# Side-chain recognition between a minibinder and a YdhG-like domain

The target is a YdhG-like domain-containing protein from the PVC group of bacteria.

Target sequence: MENTEKQIDGFLKSYPADLVELAQALRDYLQRETKPAFELVGQSTQSLNIGYGFTTTAWDCYCAIIVYRKHINISLPSGAALPDPKGLLHGTGSRVRHLKIQQLNDLKTAAAKKILKEARKDAWELLQDRTRDHEGVKTVIKTAKSKKKQSLRKRNS

Starting minibinder: MSKLTPEQEKELEEYKKEVYQEFKEQNPEIAESFLKALLKTDDPDEKWFLVLEFKDEVKEANQ

Predicted complex (target, then binder):
Amino acid sequence: MENTEKQIDGFLKSYPADLVELAQALRDYLQRETKPAFELVGQSTQSLNIGYGFTTTAWDCYCAIIVYRKHINISLPSGAALPDPKGLLHGTGSRVRHLKIQQLNDLKTAAAKKILKEARKDAWELLQDRTRDHEGVKTVIKTAKSKKKQSLRKRNS
Amino acid sequence: MSKLTPEQEKELEEYKKEVYQEFKEQNPEIAESFLKALLKTDDPDEKWFLVLEFKDEVKEANQ
């Protein structure tokens, strides 16, 4: 709770202040507007991922904030299946798409709201038995551990 | 609880192969970077974060 917020603040300290402010506004907005059960936070090689879904597995998230050093995108892990008549979704391949974000209002257009609503709906329908009891959003830190330290403990090479 | 089932792991592995081939067709250097990044972790969630990151940034890596 407070510990996870301190950890997220710590992760964000290496990013420009305006992107930090936008990322935090996006976190508040996406939690309120899409009402996930979980917020999954993990570092990657060049970004911080903040995903939203109904399980603690990142594969199942319906959207994610991806914070880079110079910009933010909203990833849609199953975006290829979403209606996008205005052409807001970027990307190729059979599954992943993204929205490019410069400000919070980019997600508040009717077209962007519909994309998010459909992404959530698809994820919800896949998990049918979870229709009741998520009273708010639980943040889970998926922090990478040192691979050297972890490998040494588990596998002795 | 949060771990993938064996079937989900198979799905993730098959999708990573598709993504690798897509990157290879666009730029082999990106495909190799993706593979190297995937080999640094055994955690399915970390692998998925890498997929999302690389899918976002493939054009910039080409430059």

All structures and shifts in binding described here come from computation, not from measurement.

## The binder's N-terminus and the target's Val96 patch

The first step applies M1N+S2T+T41D to the starting design, the initial reference. Binder Ser2 grazes target Thr56, Thr57 and Lys142; Met1 and Thr41 have no lasting partners. Predicted affinity falls. Thr2 gains backbone hydrogen bonds to target Thr56 and Thr57, but binder Asp56 loses its bond to target Asn73, which may offset them.

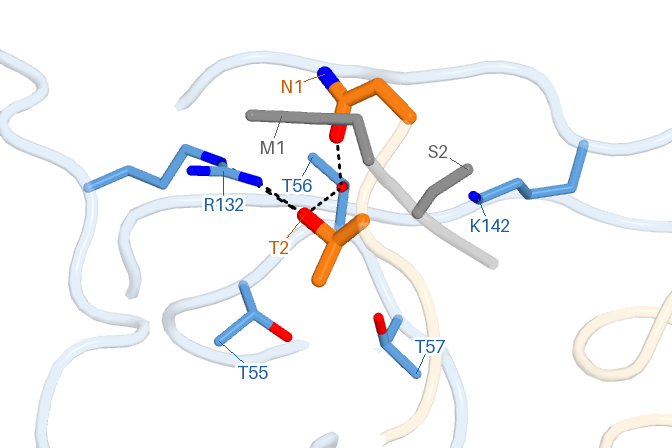
S2T and M1N near target Thr56, Thr57 and Lys142, with old side chains gray, new ones orange and target residues blue. In every panel, a dashed line is a polar contact in that particular model; the text goes by what most predictions agree on, which may be fewer bonds.

In E11T+E22Y+L52H, binder Glu11 starts out brushing target Trp59, Glu22 hydrogen-bonds to target Thr92, and Leu52 rests on target Pro77 and Val96. The variant is predicted to bind much more weakly. No reliable pose emerges; polar histidine may suit leucine's nonpolar patch poorly.

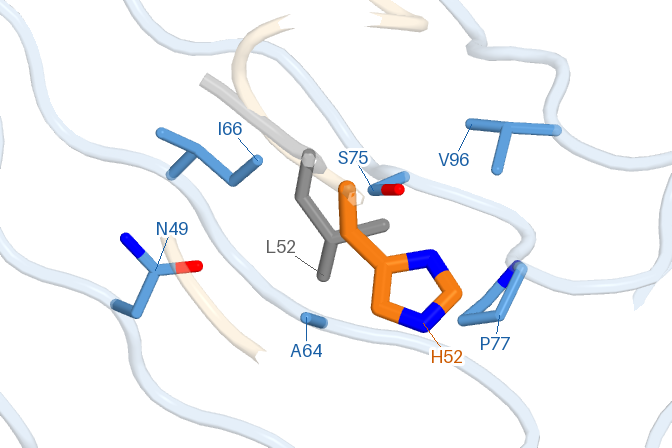
L52H overlaid on the reference pose, near target Ile66, Pro77 and Val96.

K40F+D45E+L52F replaces binder Leu52, the noncontacting Lys40, and Asp45, which hydrogen-bonds to the backbone of target Ala58 and forms a salt bridge with target Lys142. The combination is predicted to be very damaging. Its placement is uncertain, but glutamate preserves charge and phenylalanine preserves hydrophobicity, so size or shape may be the problem.

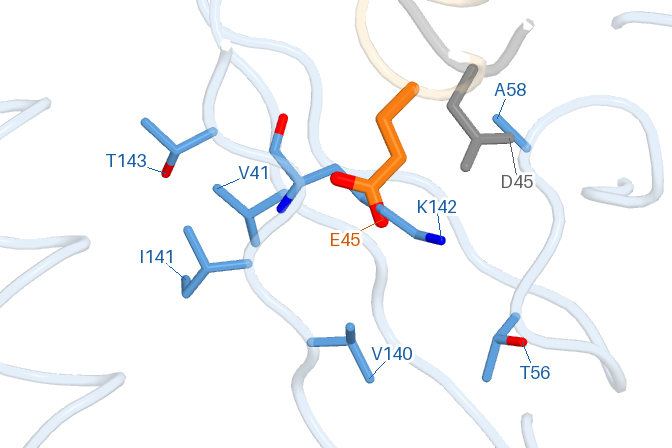
D45E overlaid on the reference pose, near target Ala58 and Lys142.

Next comes M1N+Q8R+K55V. Binder Met1 is free, Gln8 skims target Asp60, and Lys55 lies on target Val96 while bonding to the backbone of target Thr92. Predicted affinity rises sharply, and this becomes the reference. Arg8 pairs with target Asp60 and leans on Trp59, while Val55 keeps the Val96 contact. Binder Leu52 also reaches target Ile66, and Glu14 pairs with target Arg95. The new charge pairs and a less polar cover for Val96 could both contribute.

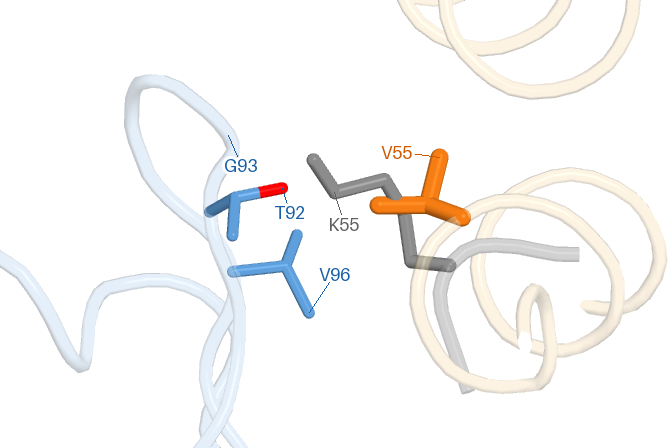
K55V beside target Thr92, Gly93 and Val96.

## Around target Ala58 and Trp59

L12M+Y15E+F49V alters binder Leu12 and Tyr15, both against target Trp59, with Tyr15 also on Val96. Binder Phe49 covers target Gly42, Asn49, Ala58 and Lys142. Predicted affinity is far lower. The complex cannot be modelled with confidence, plausibly because two aromatic rings give way to a charged and a small side chain.

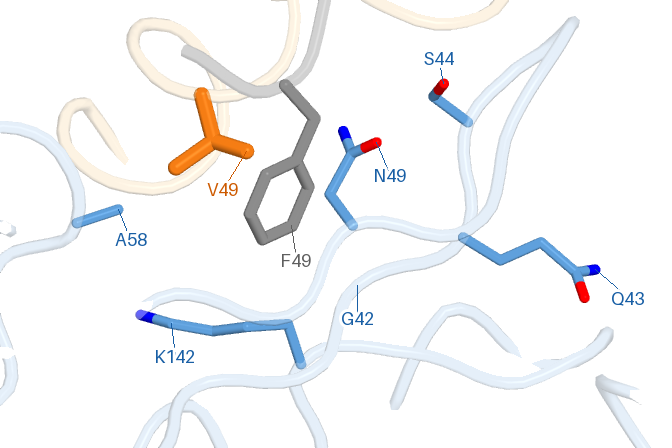
F49V near target Gly42, Asn49, Ala58 and Lys142.

With E14A+P44M+D45Y, the positions involved are binder Glu14, paired with target Arg95; Pro44, just touching target Trp59; and Asp45, held by target Ala58 and Lys142. Predicted affinity drops steeply. There is no dependable pose, although removing both acidic partners of positive target residues is a reasonable explanation.

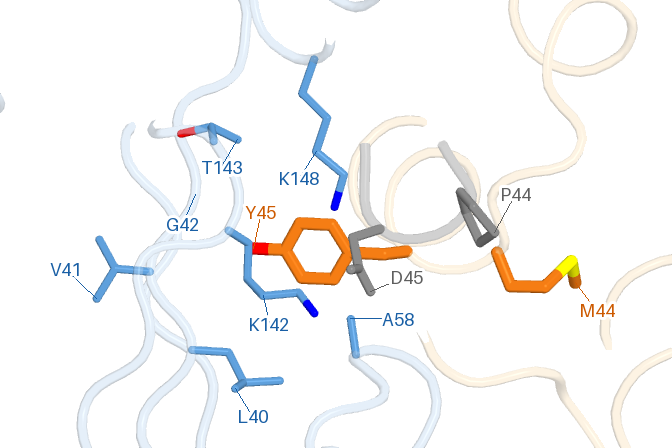
D45Y and P44M near target Ala58, Lys142 and Thr143.

L4F+D45Q+W48V changes binder Asp45 along with Leu4, now against target Trp59, and Trp48, which spans target Ala58, Trp59 and Pro77 and bonds to the Ala58 backbone. The result is predicted to bind far more weakly, with no settled position. Glutamine cannot form the salt bridge, and valine probably leaves much of the indole's space empty.

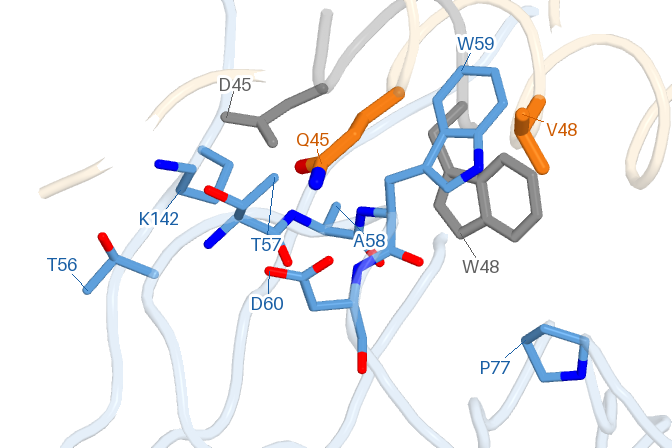
D45Q and W48V overlaid on the reference pose, near target Ala58, Trp59, Pro77 and Lys142.

E11A+W48M+F49W replaces the binder's aromatic neighbors Trp48 and Phe49, plus Glu11, which now hydrogen-bonds to target Trp59 and touches Arg95. This is predicted to be severely damaging. No trustworthy pose shows why, and this step alone cannot separate the changes.

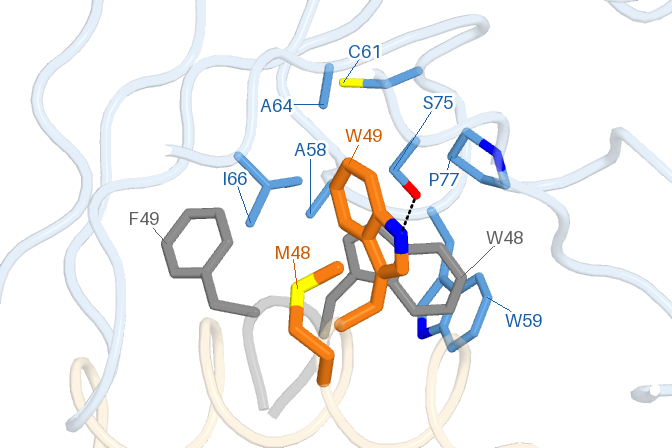
F49W and W48M near target Ala58, Trp59 and Pro77.

## Along the binder's third helix

E14Q+D56Q+E60D concerns polar contacts: binder Glu14 pairs with target Arg95, Asp56 bonds to target His98, and Glu60 pairs with target Lys100. The set is predicted to be tolerated, with about the same affinity, and the reference stays. Gln56 bonds to target Ser75, Asp60 bonds to target His71 and Asn73, and binder Glu11 takes over Arg95. This polar surface seems to offer interchangeable partners.

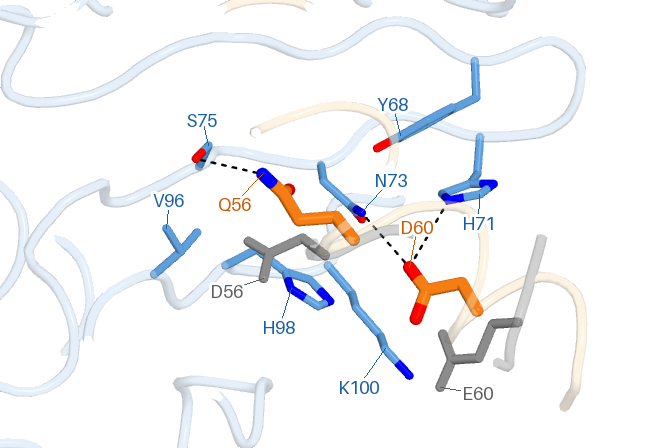
D56Q and E60D near target His71, Asn73, Ser75, His98 and Lys100.

In L12M+F49W+K59D, binder Leu12 begins on target Trp59, Phe49 occupies the site by target Gly42 and Ala58, and Lys59 has no steady contact. The variant is predicted to bind more tightly and becomes the reference. Met12 keeps target Trp59, Trp49 adds target Gln43, and Asp59 meets target His98. The pose shifts, bringing the binder's N-terminus against target Leu126 and Gln128 and separating Arg8 from target Asp60. The larger ring may fill its site better, though credit is shared. L12M and F49W both appeared in earlier losses, so their companions there probably mattered.

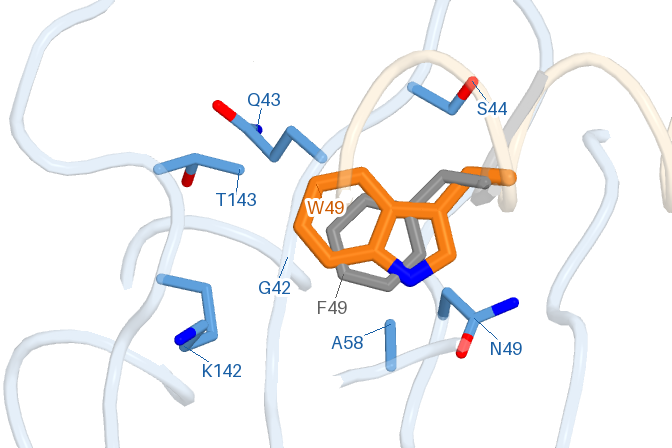
F49W beside target Gly42, Gln43, Asn49, Ala58 and Lys142.

E11A+W48M+E60A targets binder Trp48, still on target Ala58, Trp59 and Pro77, and the glutamates paired with target Arg95 and Lys100. Predicted affinity is lower. Met48 touches the same residues, but neither alanine finds a partner. The missing salt bridges, the loss of a broad ring, or both could be responsible.

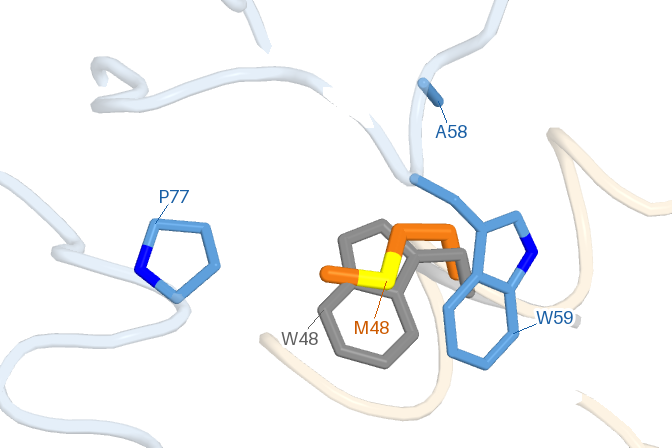
W48M against target Ala58, Trp59 and Pro77.

Before Y15F+D45A+E57K, binder Tyr15 lies on target Arg95 and Val96, Asp45 holds target Ala58 and Lys142, and Glu57 bonds to target Gln46. Predicted affinity falls a long way. The pose moves; Phe15 retains its packing, but Lys57 scarcely reaches Gln46, and Ala45 loses both hydrogen bond and salt bridge. Every replacement of Asp45 has accompanied a large loss, suggesting that both its charge and its short reach matter.

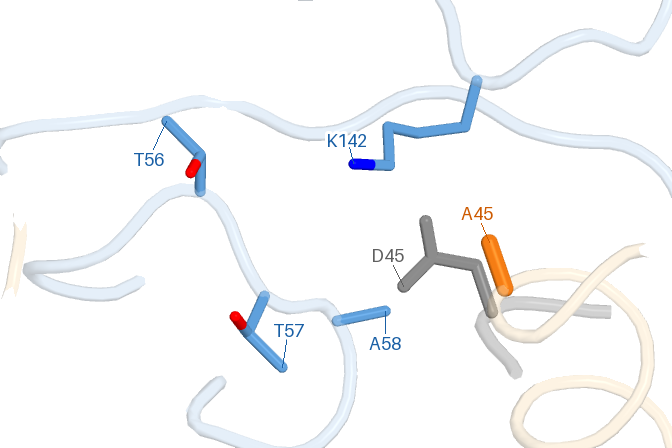
D45A near target Thr57, Ala58 and Lys142.

## The rim and the target's Ser44–Ser47 loop

P6V+E11Y+E57A changes binder Pro6, which grazes target Gln128; Glu11, paired with target Arg95; and Glu57, bonded to target Gln46. The design is predicted to bind more weakly. Val6 and Ala57 make no lasting contacts, and Tyr11 only brushes Arg95. As with alanine at position 11, the lost charge pair may contribute.

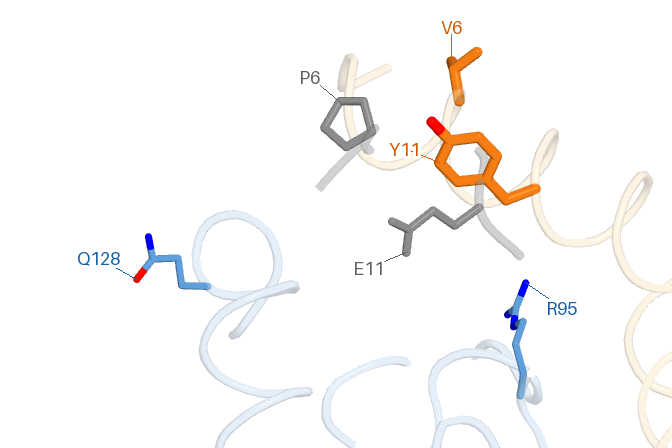
E11Y and P6V near target Arg95 and Gln128.

In R8L+E53M+Q63S, binder Arg8 initially rests on target Leu126, close to the like charge of Arg95, and Gln63 skims target Lys100. Binder Glu53 hydrogen-bonds to the side chains of target Ser44, Thr45 and Ser47 and to that loop's backbone. The changes are predicted to be highly damaging. No convincing pose remains, most likely because methionine cannot reproduce the carboxylate's network.

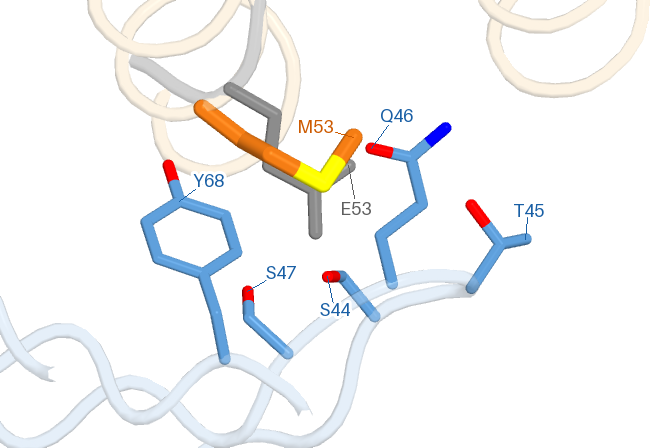
E53M beside target Ser44, Thr45, Gln46 and Ser47.

P6F+L50K+E57A revisits binder Pro6 and Glu57 and replaces Leu50, which lies against target Thr45. Predicted affinity is essentially unchanged, so the reference is kept. Lys50 hydrogen-bonds to Thr45, while Phe6 and Ala57 are disengaged. The bond to target Gln46 thus looks dispensable, which points away from E57A as the main cause of earlier weakening.

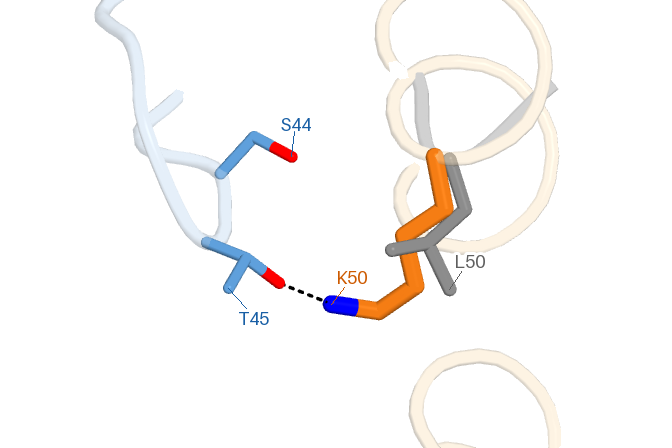
L50K beside target Ser44 and Thr45.

W48R+L52G+E53V replaces binder Trp48 on target Ala58, Trp59 and Pro77, Leu52 on target Ile66 and Val96, and Glu53 in the target's polar loop. Predicted affinity is much lower, and the binder cannot be placed reliably. A charge on a nonpolar surface, an emptied leucine site and lost hydrogen bonds are all plausible causes; glycine may also loosen the helix.

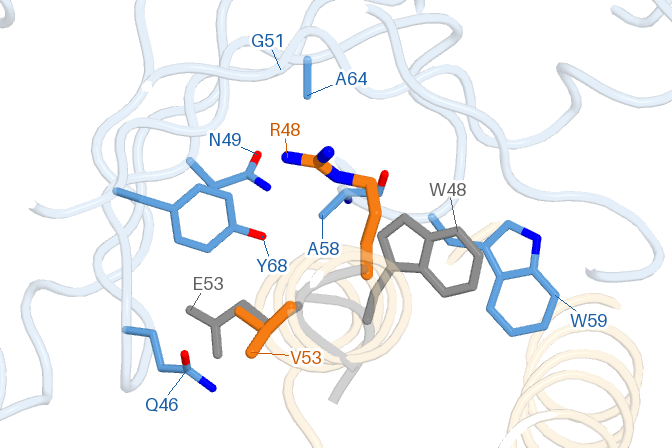
E53V and W48R overlaid on the reference pose, near target Gln46, Ala58, Trp59 and Tyr68.

## The interface as a whole

The best design carries M1N+Q8R+K55V and L12M+F49W+K59D. It is predicted to bind far more tightly than the start, with a confidently modelled interface.

Final sequence: NSKLTPEREKEMEEYKKEVYQEFKEQNPEIAESFLKALLKTDDPDEKWWLVLEFVDEVDEANQ

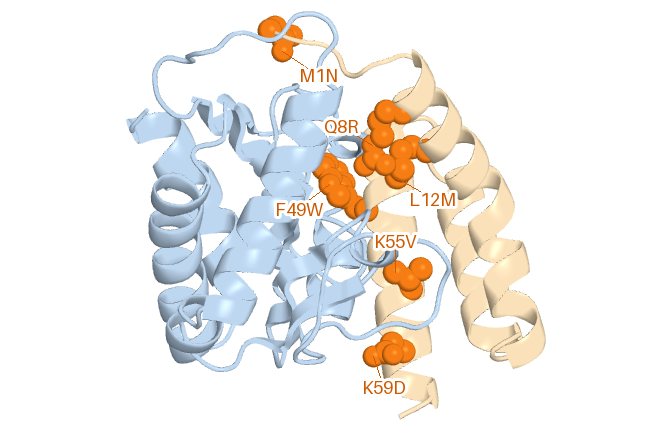
The final complex, with target pale blue, binder pale orange and side chains that differ from the start as orange spheres.

Because changes came in groups, each positional preference is an inference. The predictions favor a nonpolar center on the binder's third helix: Trp48 against target Ala58, Trp59 and Pro77, a large aromatic at 49 beside target Gly42 and Asn49, and Leu52 and Val55 over target Val96. From the first helix, Met12 and Tyr15 extend this packing across target Trp59, Arg95 and Val96.

They also favor well-placed carboxylates, above all binder Asp45 for target Ala58 and Lys142 and binder Glu53 for the target's Ser44–Ser47 loop, with an acidic partner for target Arg95 as support. Binder positions 6, 50 and 57 appear permissive, and 56 and 60 accept alternative polar groups. What the predictions disfavor is replacing Asp45, Leu52 or Glu53, shrinking the aromatics at 48 and 49, or putting charge in place of binder Tyr15 or Trp48.